# Mutating an antibody Fv against a CDI immunity protein

The target is a CDI immunity protein domain-containing protein from Eubacteriales.

Target sequence: MARTFRIEEEELLSIAHFPVKALFDMVPDSCFKSTIKYISNNSGFGENYGACVFWNDLDDYDKQNTPFYDGAEFGLHNGDEVIISTKELLYYLNLICKKYCEDHPEDNVEIMKYIDDFKIINKLC

Starting Fv, numbered sequentially along each chain: VH: EVQLQESGPSLVKPSQTLSLTCSVTGDSLTRDSWNWIRKFPGNKLEYMGYIVVDDVDVYNPSLESRISITRDTSKNQYYLQLNSVTTEDTATYFCARLERGKAFDYWGQGTTLTVSS VL: QAVVTQESALTTSPGETVTLTCRSSTGAVRNDRGPNWVQEKPDHLFTGLIGGTSSRVPGVPARFSGSLIGDKAALTITGAQTEDEAIYFCALYYYSNYVFGGGTKLTVL

A model of the two together, with the target as the first chain:
Amino acid sequence: MARTFRIEEEELLSIAHFPVKALFDMVPDSCFKSTIKYISNNSGFGENYGACVFWNDLDDYDKQNTPFYDGAEFGLHNGDEVIISTKELLYYLNLICKKYCEDHPEDNVEIMKYIDDFKIINKLC
Amino acid sequence: EVQLQESGPSLVKPSQTLSLTCSVTGDSLTRDSWNWIRKFPGNKLEYMGYIVVDDVDVYNPSLESRISITRDTSKNQYYLQLNSVTTEDTATYFCARLERGKAFDYWGQGTTLTVSS
Amino acid sequence: QAVVTQESALTTSPGETVTLTCRSSTGAVRNDRGPNWVQEKPDHLFTGLIGGTSSRVPGVPARFSGSLIGDKAALTITGAQTEDEAIYFCALYYYSNYVFGGGTKLTVL
């Protein structure tokens, strides 16, 4: 049976993380690999109704007005937003990538490489 | 019925490492998040951090340099280490479950730690 | 450095409706702050009541309800009972952290 969502509400580490679910659920399969590749290098992504933003994605002006954060901000255009840590982001990456690779086993090697790259750049082993 | 119980020393000297154990019965540590929260004299609660599946551990930024939370699923226990304690770490320490990311539904009875020189 | 503010004390009577509030220093409390309500009774007996804005923990009496009222999270006790005398804490989520309010001591006379 095809998956309705990439993240079930019950899989959230906190209900405050709903923006993470909302953004990842809207990433189509055709864009999934490229989205994970961007994240693997601490680069964000955007959708029609929100964005995932790493602190280093910010330009110099925005950095002056934003306290440093480790991880990524998931913000929706309706104003709902949350910052999650790099370790929390790794949890969600493992979750959604496992499900994606179950549905697309031909991509397993590529996806696992991106997860490993993310761990290396962020010193998560 | 889920039950959590804290154990560890009641007295620690400044500069030492505090080590506490939370023993869980009636549930498995492989689901939900498992948290440490402390209550200072004067009724102030401070969230300390949690551990969850795949050993993802997340900490209050104010404690990050000296805190560690780990688990042993074979014993159904999780642990708190707090390094370099001071008298300001004197508190009652609680373990608590955050059920499906929603509620701190089950808490232990708490264990009181005094840091005294 | 977010600050979560609650009423320090409230007094009510059996059968009355009372509402406790939880304010964030950073702005209006929305669902993404993951409001959490916890009851403390004597000898450090903590029990979860509400997780997320309005989800009641199984086994918690129906007289306890959670909501957003204006810019705040709220806990309403409809028809307070003498055993509801306790300290009530709210917690709001910020950047991988929960921040607890100072607690509201509810007296039921």
């Amino acid at each position: 049976m095809a998956r309705t969502f990439r993240i079930e509400e019950e899989e959230l580490l906190s209900i405050a993380h709903f923006p993470v679910k909302a953004l990842f659920d809207m990433v189509p399969d055709s864009c999934f690999k490229s989205t994970i590749k961007y994240i693997s290098n601490n680069s964000g992504f955007g959708e029609n109704y929100g964005a995932c933003v790493f602190w280093n994605d910010l330009d110099d002006y925005d950095k002056q007005n934003t306290p440093f954060y480790d991880g990524a901000e998931f913000g929706l255009h309706n104003g709902d937003e949350v910052i999650i840590s790099t370790k929390e982001l790794l949890y969600y990456l493992n979750l959604i990538c496992k499900k994606y690779c179950e549905d697309h086993p031909e991509d397993n090697v590529e996806i696992m490489k991106y997860i490993d790259d993310f761990k290396i750049i962020n010193k998560l082993c | 019925e889920v039950q959590l119980q804290e154990s560890g020393p009641s007295l620690v000297k400044p500069s030492q490492t505090l080590s506490l154990t939370c023993s869980v019965t009636g549930d498995s540590l492989t689901r939900d998040s498992w948290n440490w929260i402390r209550k200072f004299p004067g009724n102030k609660l401070e969230y300390m951090g949690y551990i969850v599946v795949d050993d993802v551990d997340v900490y209050n930024p104010s404690l990050e340099s000296r805190i560690s939370i780990t688990r042993d699923t074979s014993k159904n226990q999780y642990y708190l280490q707090l390094n370099s304690v001071t008298t300001e770490d004197t508190a009652t320490y609680f373990c608590a479950r955050l059920e499906r990311g929603k509620a701190f539904d089950y808490w232990g009875q708490g264990t009181t730690l005094t840091v005294s020189s | 450095q977010a600050v979560v503010t609650q009423e320090s004390a409230l007094t009510t009577s059996p059968g009355e409706t009372v509402t406790l509030t939880c304010r964030s220093s950073t702005g209006a409390v929305r669902n993404d702050r993951g409001p959490n309500w916890v009851q403390e009774k004597p000898d450090h007996l903590f029990t979860g009541l509400i997780g997320g804005t309005s989800s009641r923990v199984p086994g918690v009496p129906a007289r306890f309800s959670g909501s957003l009222i204006g810019d705040k999270a709220a806990l309403t006790i409809t028809g307070a009972q003498t055993e509801d005398e306790a300290i009530y804490f709210c917690a709001l989520y910020y950047y991988s952290n929960y921040v607890f309010g100072g607690g509201t001591k509810l007296t039921v006379l």

All structures and binding effects described here were predicted by computation, and none was measured in a laboratory.

## VH Tyr50Phe, VH Arg100Ser and VL Gly52Arg

With VH Tyr50Phe, VH Arg100Ser and VL Gly52Arg built in, the Fv was predicted to be a tighter partner than the starting design. In CDR-H2, Tyr50 had hydrogen-bonded to target Glu88, whereas Phe50, lacking the hydroxyl, packed against target Leu13. In CDR-H3, Ser100 kept arginine's contact with target Glu10. In CDR-L2, Gly52 had only grazed target Ile15, but Arg52 lay against it and formed a salt bridge with target Glu9.

Elsewhere, VH Asp54 gained a salt bridge to target Lys98, and VH Val52 and Val56 added hydrophobic contacts. VH Lys102 left target Ile15, while target Asp80 lost both its salt bridge with VL Arg30 and its like-charged neighbor, VL Asp32. No single mutation could be credited, and all three were carried forward as the template, the best design so far.

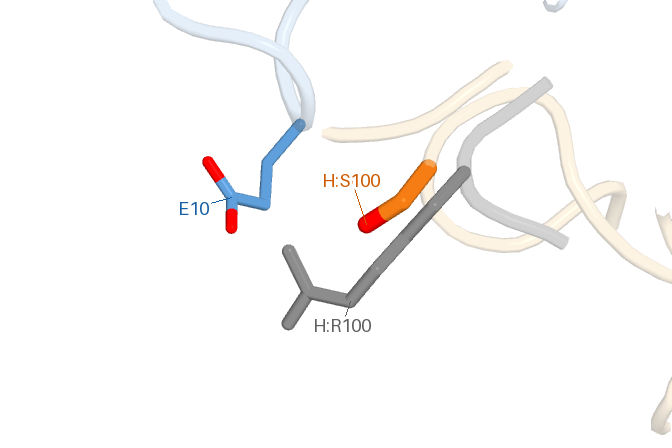
VH Arg100Ser beside target Glu10, with the old side chain gray, the new one orange and target residues blue. Throughout, dashed lines are the polar contacts of just the one model drawn; the text counts only contacts that most of the models share.

## VH Asp54Tyr and VH Val58Asn

Predicted binding under VH Asp54Tyr and VH Val58Asn was severely impaired. In the template's CDR-H2, Asp54 paired with target Lys98 and Val58 rested against target Glu88. The mutant could not be placed reliably, so its contacts were unknown. Removing a charge partner while making a packing residue polar may have weakened this loop's hold.

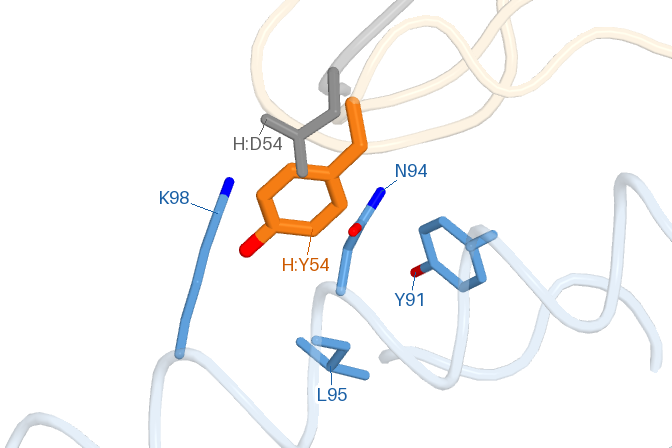
VH Asp54Tyr overlaid on the template's pose, near target Tyr91, Asn94, Leu95 and Lys98.

## VH Phe50Tyr, VL Asp32Tyr and VL Ser96Ala

For VH Phe50Tyr, VL Asp32Tyr and VL Ser96Ala together, computed affinity was far lower than the template's. Phe50 had touched target Leu13, Asp32 in CDR-L1 had touched target Ala16, and Ser96 in CDR-L3 had hydrogen-bonded to target Ser85 and Glu88. No dependable pose emerged. Alanine cannot make serine's side-chain hydrogen bonds, and Tyr32 may have been too bulky, but these possibilities were not separated.

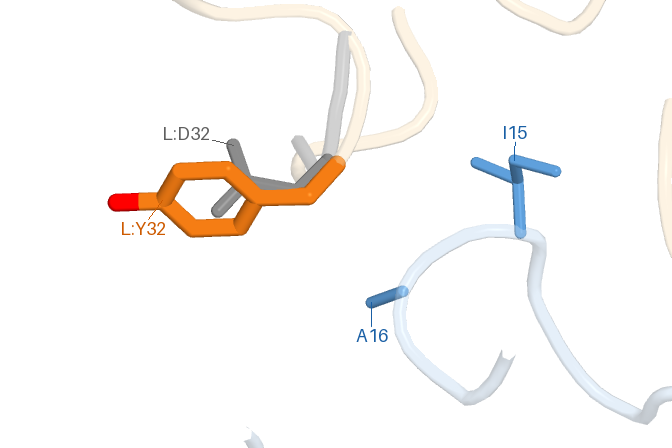
VL Asp32Tyr overlaid on the template's pose, beside target Ile15 and Ala16.

## VH Ser100Pro and VL Asp32Leu

The mutant carrying VH Ser100Pro and VL Asp32Leu was predicted to be strongly affinity-lowering. Ser100 had lain against target Glu10 and Asp32 against target Ala16, and the new binding mode was uncertain. Proline restricts the backbone, which could matter here because the next residue, VH Gly101, made a main-chain hydrogen bond with target Ile15.

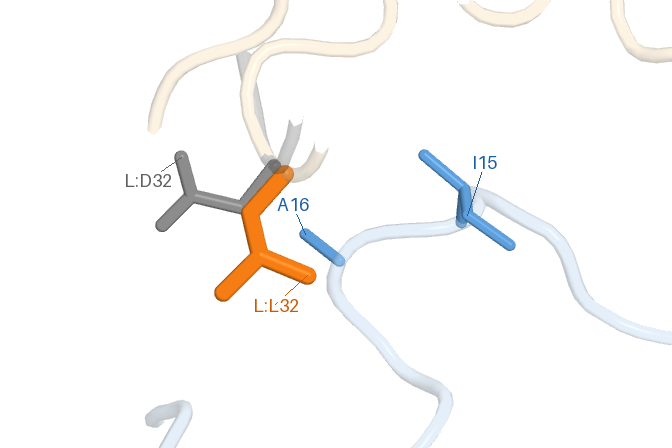
VL Asp32Leu beside target Ile15 and Ala16.

## VL Asp32Leu and VL Arg52Gly

Here is how VL Asp32Leu with VL Arg52Gly fared: it bound the target better in the model. Where Asp32 had touched only target Ala16, Leu32 also reached target Pro19 and Asp80. Leucine plausibly suited the nonpolar alanine and proline while avoiding a negative charge near Asp80. Restoring Gly52 gave up the salt bridge to target Glu9 and most of that position's contact with Ile15.

VH Lys102 returned to target Ile15 and VL Tyr98 hydrogen-bonded to target Ser14, although VH Asp54 lost target Lys98 and VL Tyr95 lost target Ile84. This mutant became the template. Since Leu32 was tolerated here, Pro100 looked the likelier cause of the preceding loss, though VL position 52 also differed.

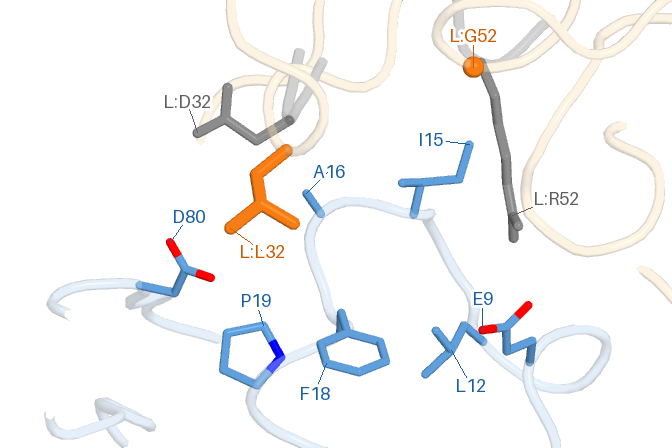
VL Asp32Leu and VL Arg52Gly with target Glu9, Ile15, Ala16, Pro19 and Asp80.

## VH Ser33Lys and VH Gly101Leu

Once VH Ser33Lys and VH Gly101Leu were introduced, the target was expected to find the Fv a much looser partner. Ser33 in CDR-H1 had made no consistent target contact, whereas Gly101 had bonded backbone to backbone with target Ile15. The mutant's placement was unresolved. Glycine allows a close approach and unusual backbone angles, either of which leucine might have prevented.

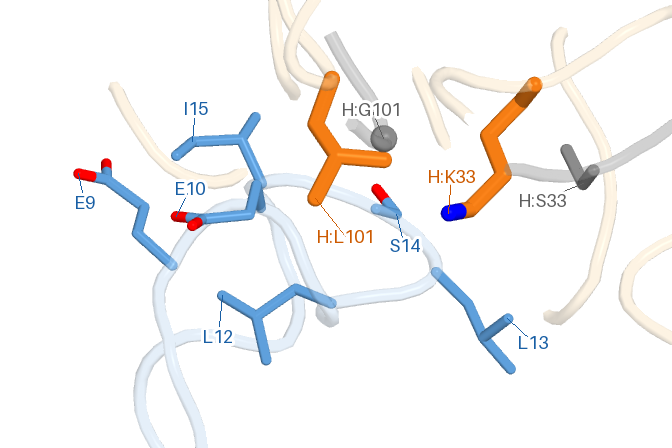
VH Gly101Leu and VH Ser33Lys near target Glu9, Glu10 and Leu12 through Ile15.

## VH Phe50Pro, VL Leu32Met and VL Gly52Ser

Modelled binding with VH Phe50Pro, VL Leu32Met and VL Gly52Ser was greatly weakened. Phe50 had covered target Leu13, Leu32 had met target Ala16, Pro19 and Asp80, and Gly52 had brushed target Ile15. Without a trustworthy pose, chemistry offered only a guess: proline, which removes both an aromatic ring and a backbone NH, seemed more disruptive than the two milder mutations.

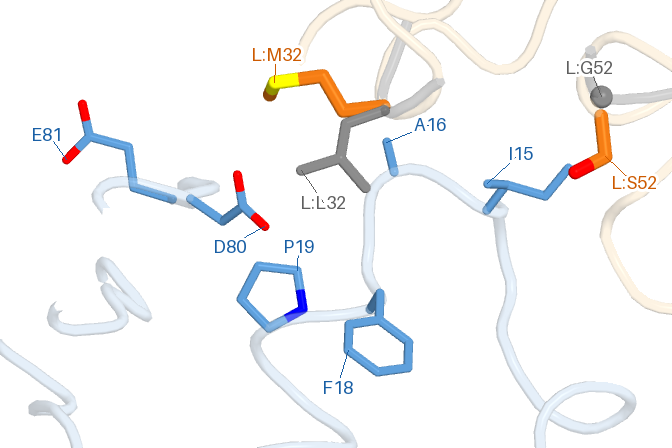
VL Leu32Met and VL Gly52Ser overlaid on the template's pose, near target Ile15, Ala16, Pro19 and Asp80.

## VH Gly101Leu and VL Gly34Phe

Against the template, VH Gly101Leu plus VL Gly34Phe had much lower predicted affinity. Both glycines had bordered target Ile15, Gly101 through its backbone hydrogen bond and Gly34, in CDR-L1, through a glancing contact. No convincing complex was obtained. Large side chains may have crowded this target loop, so a light contact should not be assumed to mean spare room.

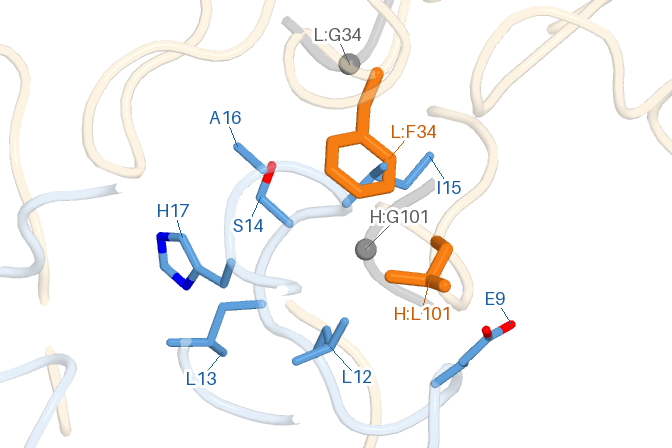
VH Gly101Leu and VL Gly34Phe overlaid on the template's pose, near target Glu9 and Leu12 through His17.

## VH Val53Leu, VH Ser100Pro and VL Gly34Phe

The combination of VH Val53Leu, VH Ser100Pro and VL Gly34Phe was computed to reduce affinity sharply. Val53 in CDR-H2 had packed against target Tyr91, with Ser100 at target Glu10 and Gly34 near target Ile15. The mutant had no well-defined pose. Because Pro100 and Phe34 had each appeared in earlier losses, little could be learned about the conservative Leu53.

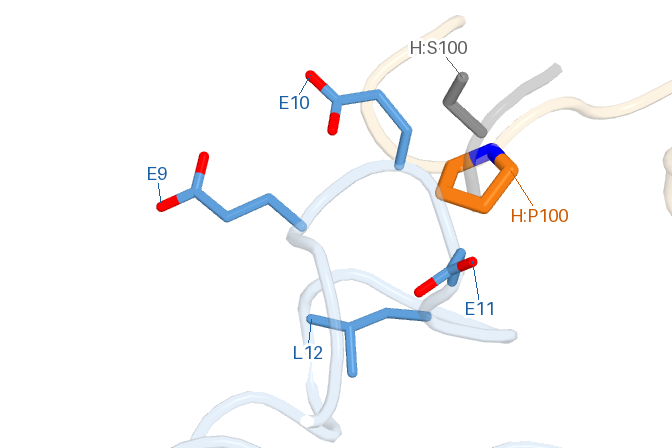
VH Ser100Pro overlaid on the template's pose, beside target Glu9 through Leu12.

## VL Tyr95Arg and VL Tyr98Leu

As for VL Tyr95Arg with VL Tyr98Leu, it was predicted to bind far worse. In CDR-L3, Tyr95 had hydrogen-bonded to the backbone of target Asp70 and lain across Ile83 and Ser85, while Tyr98 had bonded to target Ser14. New contacts could not be assigned. Tyrosine combines a flat ring with a hydroxyl, and arginine probably mimicked that poorly, while leucine has no polar side-chain group at all.

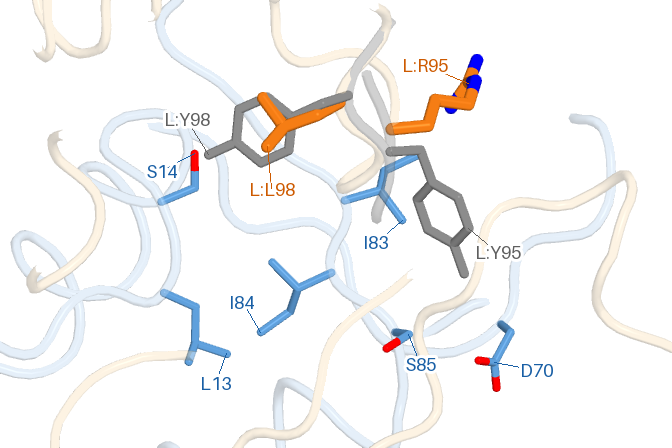
VL Tyr95Arg and VL Tyr98Leu overlaid on the template's pose, near target Ser14, Asp70, Ile83 and Ser85.

## VH Ser100Pro and VL Tyr95Arg

Engineering in VH Ser100Pro and VL Tyr95Arg made the Fv a far looser partner in the prediction. These mutations replaced the residue touching target Glu10 and the one spanning target Asp70, Ile83 and Ser85, and the pose was again unreliable. Keeping VL Tyr98 was therefore not enough in this combination, although Pro100 obscured the arginine's own effect.

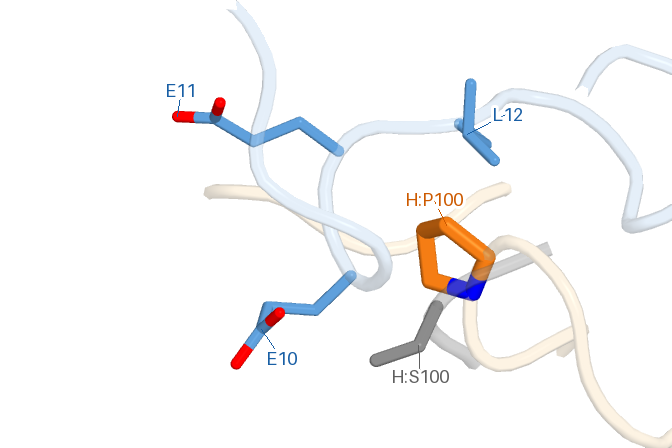
VH Ser100Pro beside target Glu10, Glu11 and Leu12.

## VH Ser33Lys, VH Ser100Pro and VH Ala103Asp

Under VH Ser33Lys, VH Ser100Pro and VH Ala103Asp, expected binding was badly impaired. Only Ser100 had held a steady contact, with target Glu10, and the mutant could not be positioned with confidence. Proline remained a suspect, but new charges at position 33 and at 103 in CDR-H3 could also have disturbed the loops indirectly.

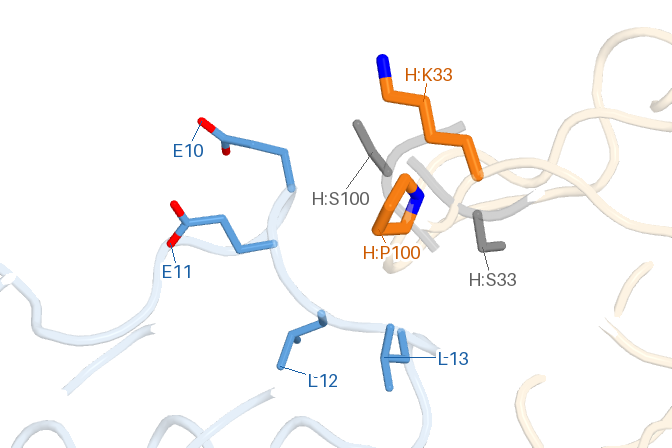
VH Ser100Pro and VH Ser33Lys near target Glu10 through Leu13.

## VL Gly52Lys and VL Ser96Ala

With VL Gly52Lys and VL Ser96Ala, computed affinity was lower than the template's. Unlike glycine, Lys52 formed a salt bridge with target Glu9 and packed against Ile15. Ala96 lost serine's hydrogen bond to target Glu88 and scarcely reached that residue. VL Tyr95 regained target Ile84, but VH Lys102 lost target Ile15, as it had alongside Arg52. A long side chain at VL 52 thus seemed to compete with Lys102, and the salt bridge apparently did not make up for the losses.

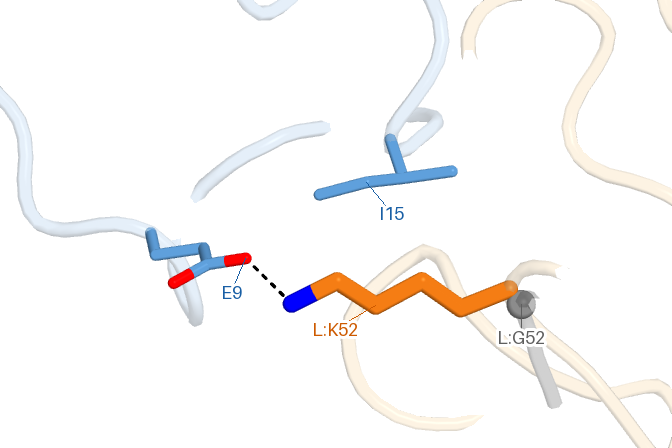
VL Gly52Lys with target Glu9 and Ile15.

## VH Ser33Lys, VH Ser100Pro and VL Gly34Phe

Together, VH Ser33Lys, VH Ser100Pro and VL Gly34Phe were modelled as heavily affinity-lowering. Of the original residues, Ser100 had touched target Glu10, Gly34 had skimmed target Ile15, and Ser33 had no lasting contact. No credible pose was found to explain the result, and each mutation had already appeared in other poorly faring mutants.

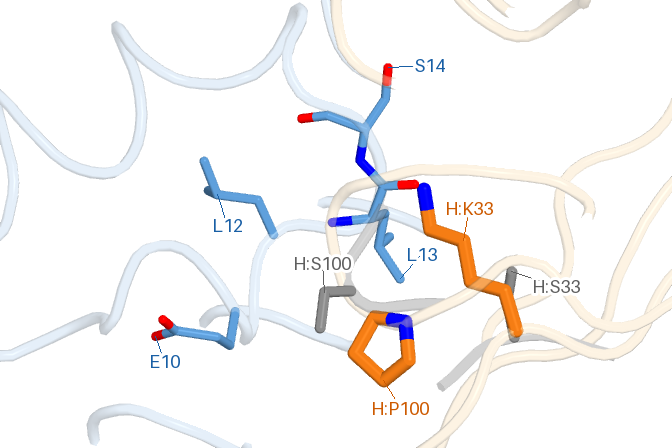
VH Ser100Pro and VH Ser33Lys overlaid on the template's pose, near target Glu10, Leu12, Leu13 and Ser14.

## VH Phe50Trp, VH Val56Tyr and VH Gly101Arg

The story for VH Phe50Trp, VH Val56Tyr and VH Gly101Arg was much worse predicted binding. Phe50 had met target Leu13, Val56 had nestled against the target helix at Lys87, Leu90 and Tyr91, and Gly101 had bonded to the backbone of target Ile15. The new arrangement was uncertain. Every mutation enlarged a residue already in contact, so crowding was a reasonable inference.

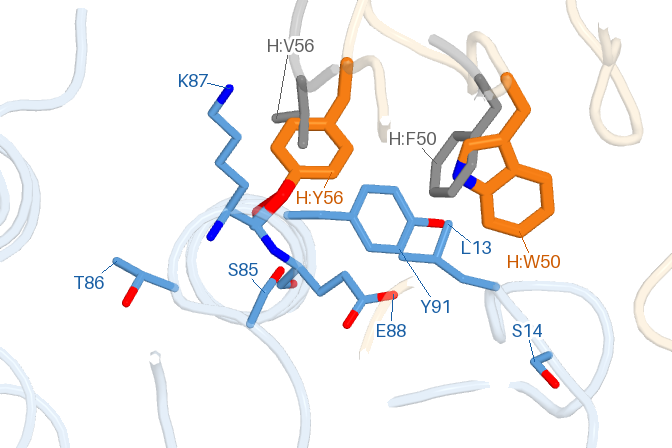
VH Val56Tyr and VH Phe50Trp near target Leu13, Ser14, Lys87, Glu88 and Tyr91.

## VH Phe50Leu and VL Tyr93Ile

Given VH Phe50Leu and VL Tyr93Ile, the Fv was expected to hold the target far more loosely. Leu50 lost phenylalanine's contact with target Leu13. Tyr93 in CDR-L3 had packed against target Ser14, Ala16 and His17 and hydrogen-bonded to His17 and Glu88, whereas Ile93 retained only Ala16. The hydrogen bonds from VH Asp57 to target Lys87 and from VL Tyr98 to target Ser14 also disappeared. Hydrophobicity alone seemed a poor substitute for aromatic reach and tyrosine's hydroxyl.

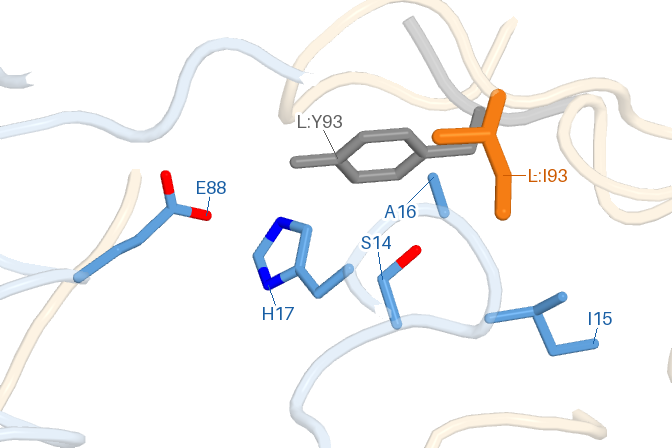
VL Tyr93Ile with target Ser14 through His17 and Glu88.

## The resulting design

The best design carried VH Tyr50Phe, VH Arg100Ser and VL Asp32Leu. It was predicted to bind far better than the starting Fv, with moderate confidence in its interface.

Final sequence: VH: EVQLQESGPSLVKPSQTLSLTCSVTGDSLTRDSWNWIRKFPGNKLEYMGFIVVDDVDVYNPSLESRISITRDTSKNQYYLQLNSVTTEDTATYFCARLESGKAFDYWGQGTTLTVSS VL: QAVVTQESALTTSPGETVTLTCRSSTGAVRNLRGPNWVQEKPDHLFTGLIGGTSSRVPGVPARFSGSLIGDKAALTITGAQTEDEAIYFCALYYYSNYVFGGGTKLTVL

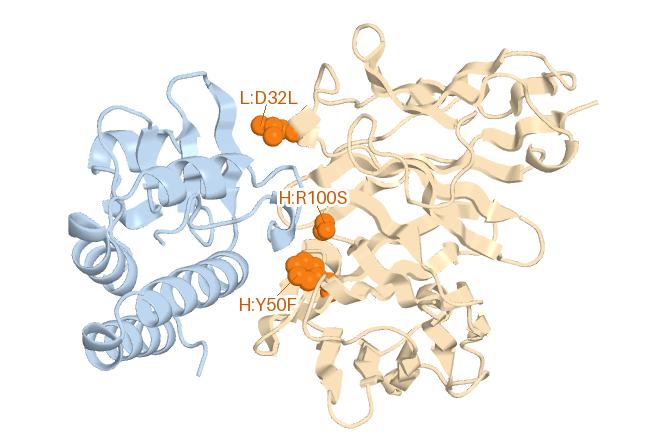
The final complex, with the target pale blue, the binder pale orange and side chains that differ from the start as orange spheres.

## What the target wants from a binder

Along the target loop from Leu13 to His17, the predictions favored phenylalanine at VH 50 against Leu13, glycine at VH 101 for the backbone bond to Ile15, and VH Lys102 packed on Ile15. Tyrosines at VL 93 and 98 supplied hydrogen bonds to His17 and Ser14. Nearby, leucine at VL 32 suited target Ala16, Pro19 and Asp80, and serine at VH 100 sufficed at target Glu10.

On the target helix from Lys87 to Tyr91, the favored design used compact valines at VH 52, 53, 56 and 58, a salt bridge from VH Asp57 to Lys87, and hydroxyls from VL Tyr93 and Ser96 toward Glu88. VL Tyr95 covered target Ile83 and Ser85 and bonded to the Asp70 backbone.

The predictions disfavored mutants with proline at VH 50 or 100, lysine at VH 33, bulk at VH 101 or VL 34, or loss of the CDR-L3 hydroxyls and rings. A salt bridge to target Glu9 was dispensable. Since mutations always came in groups, these preferences are inferences from combinations.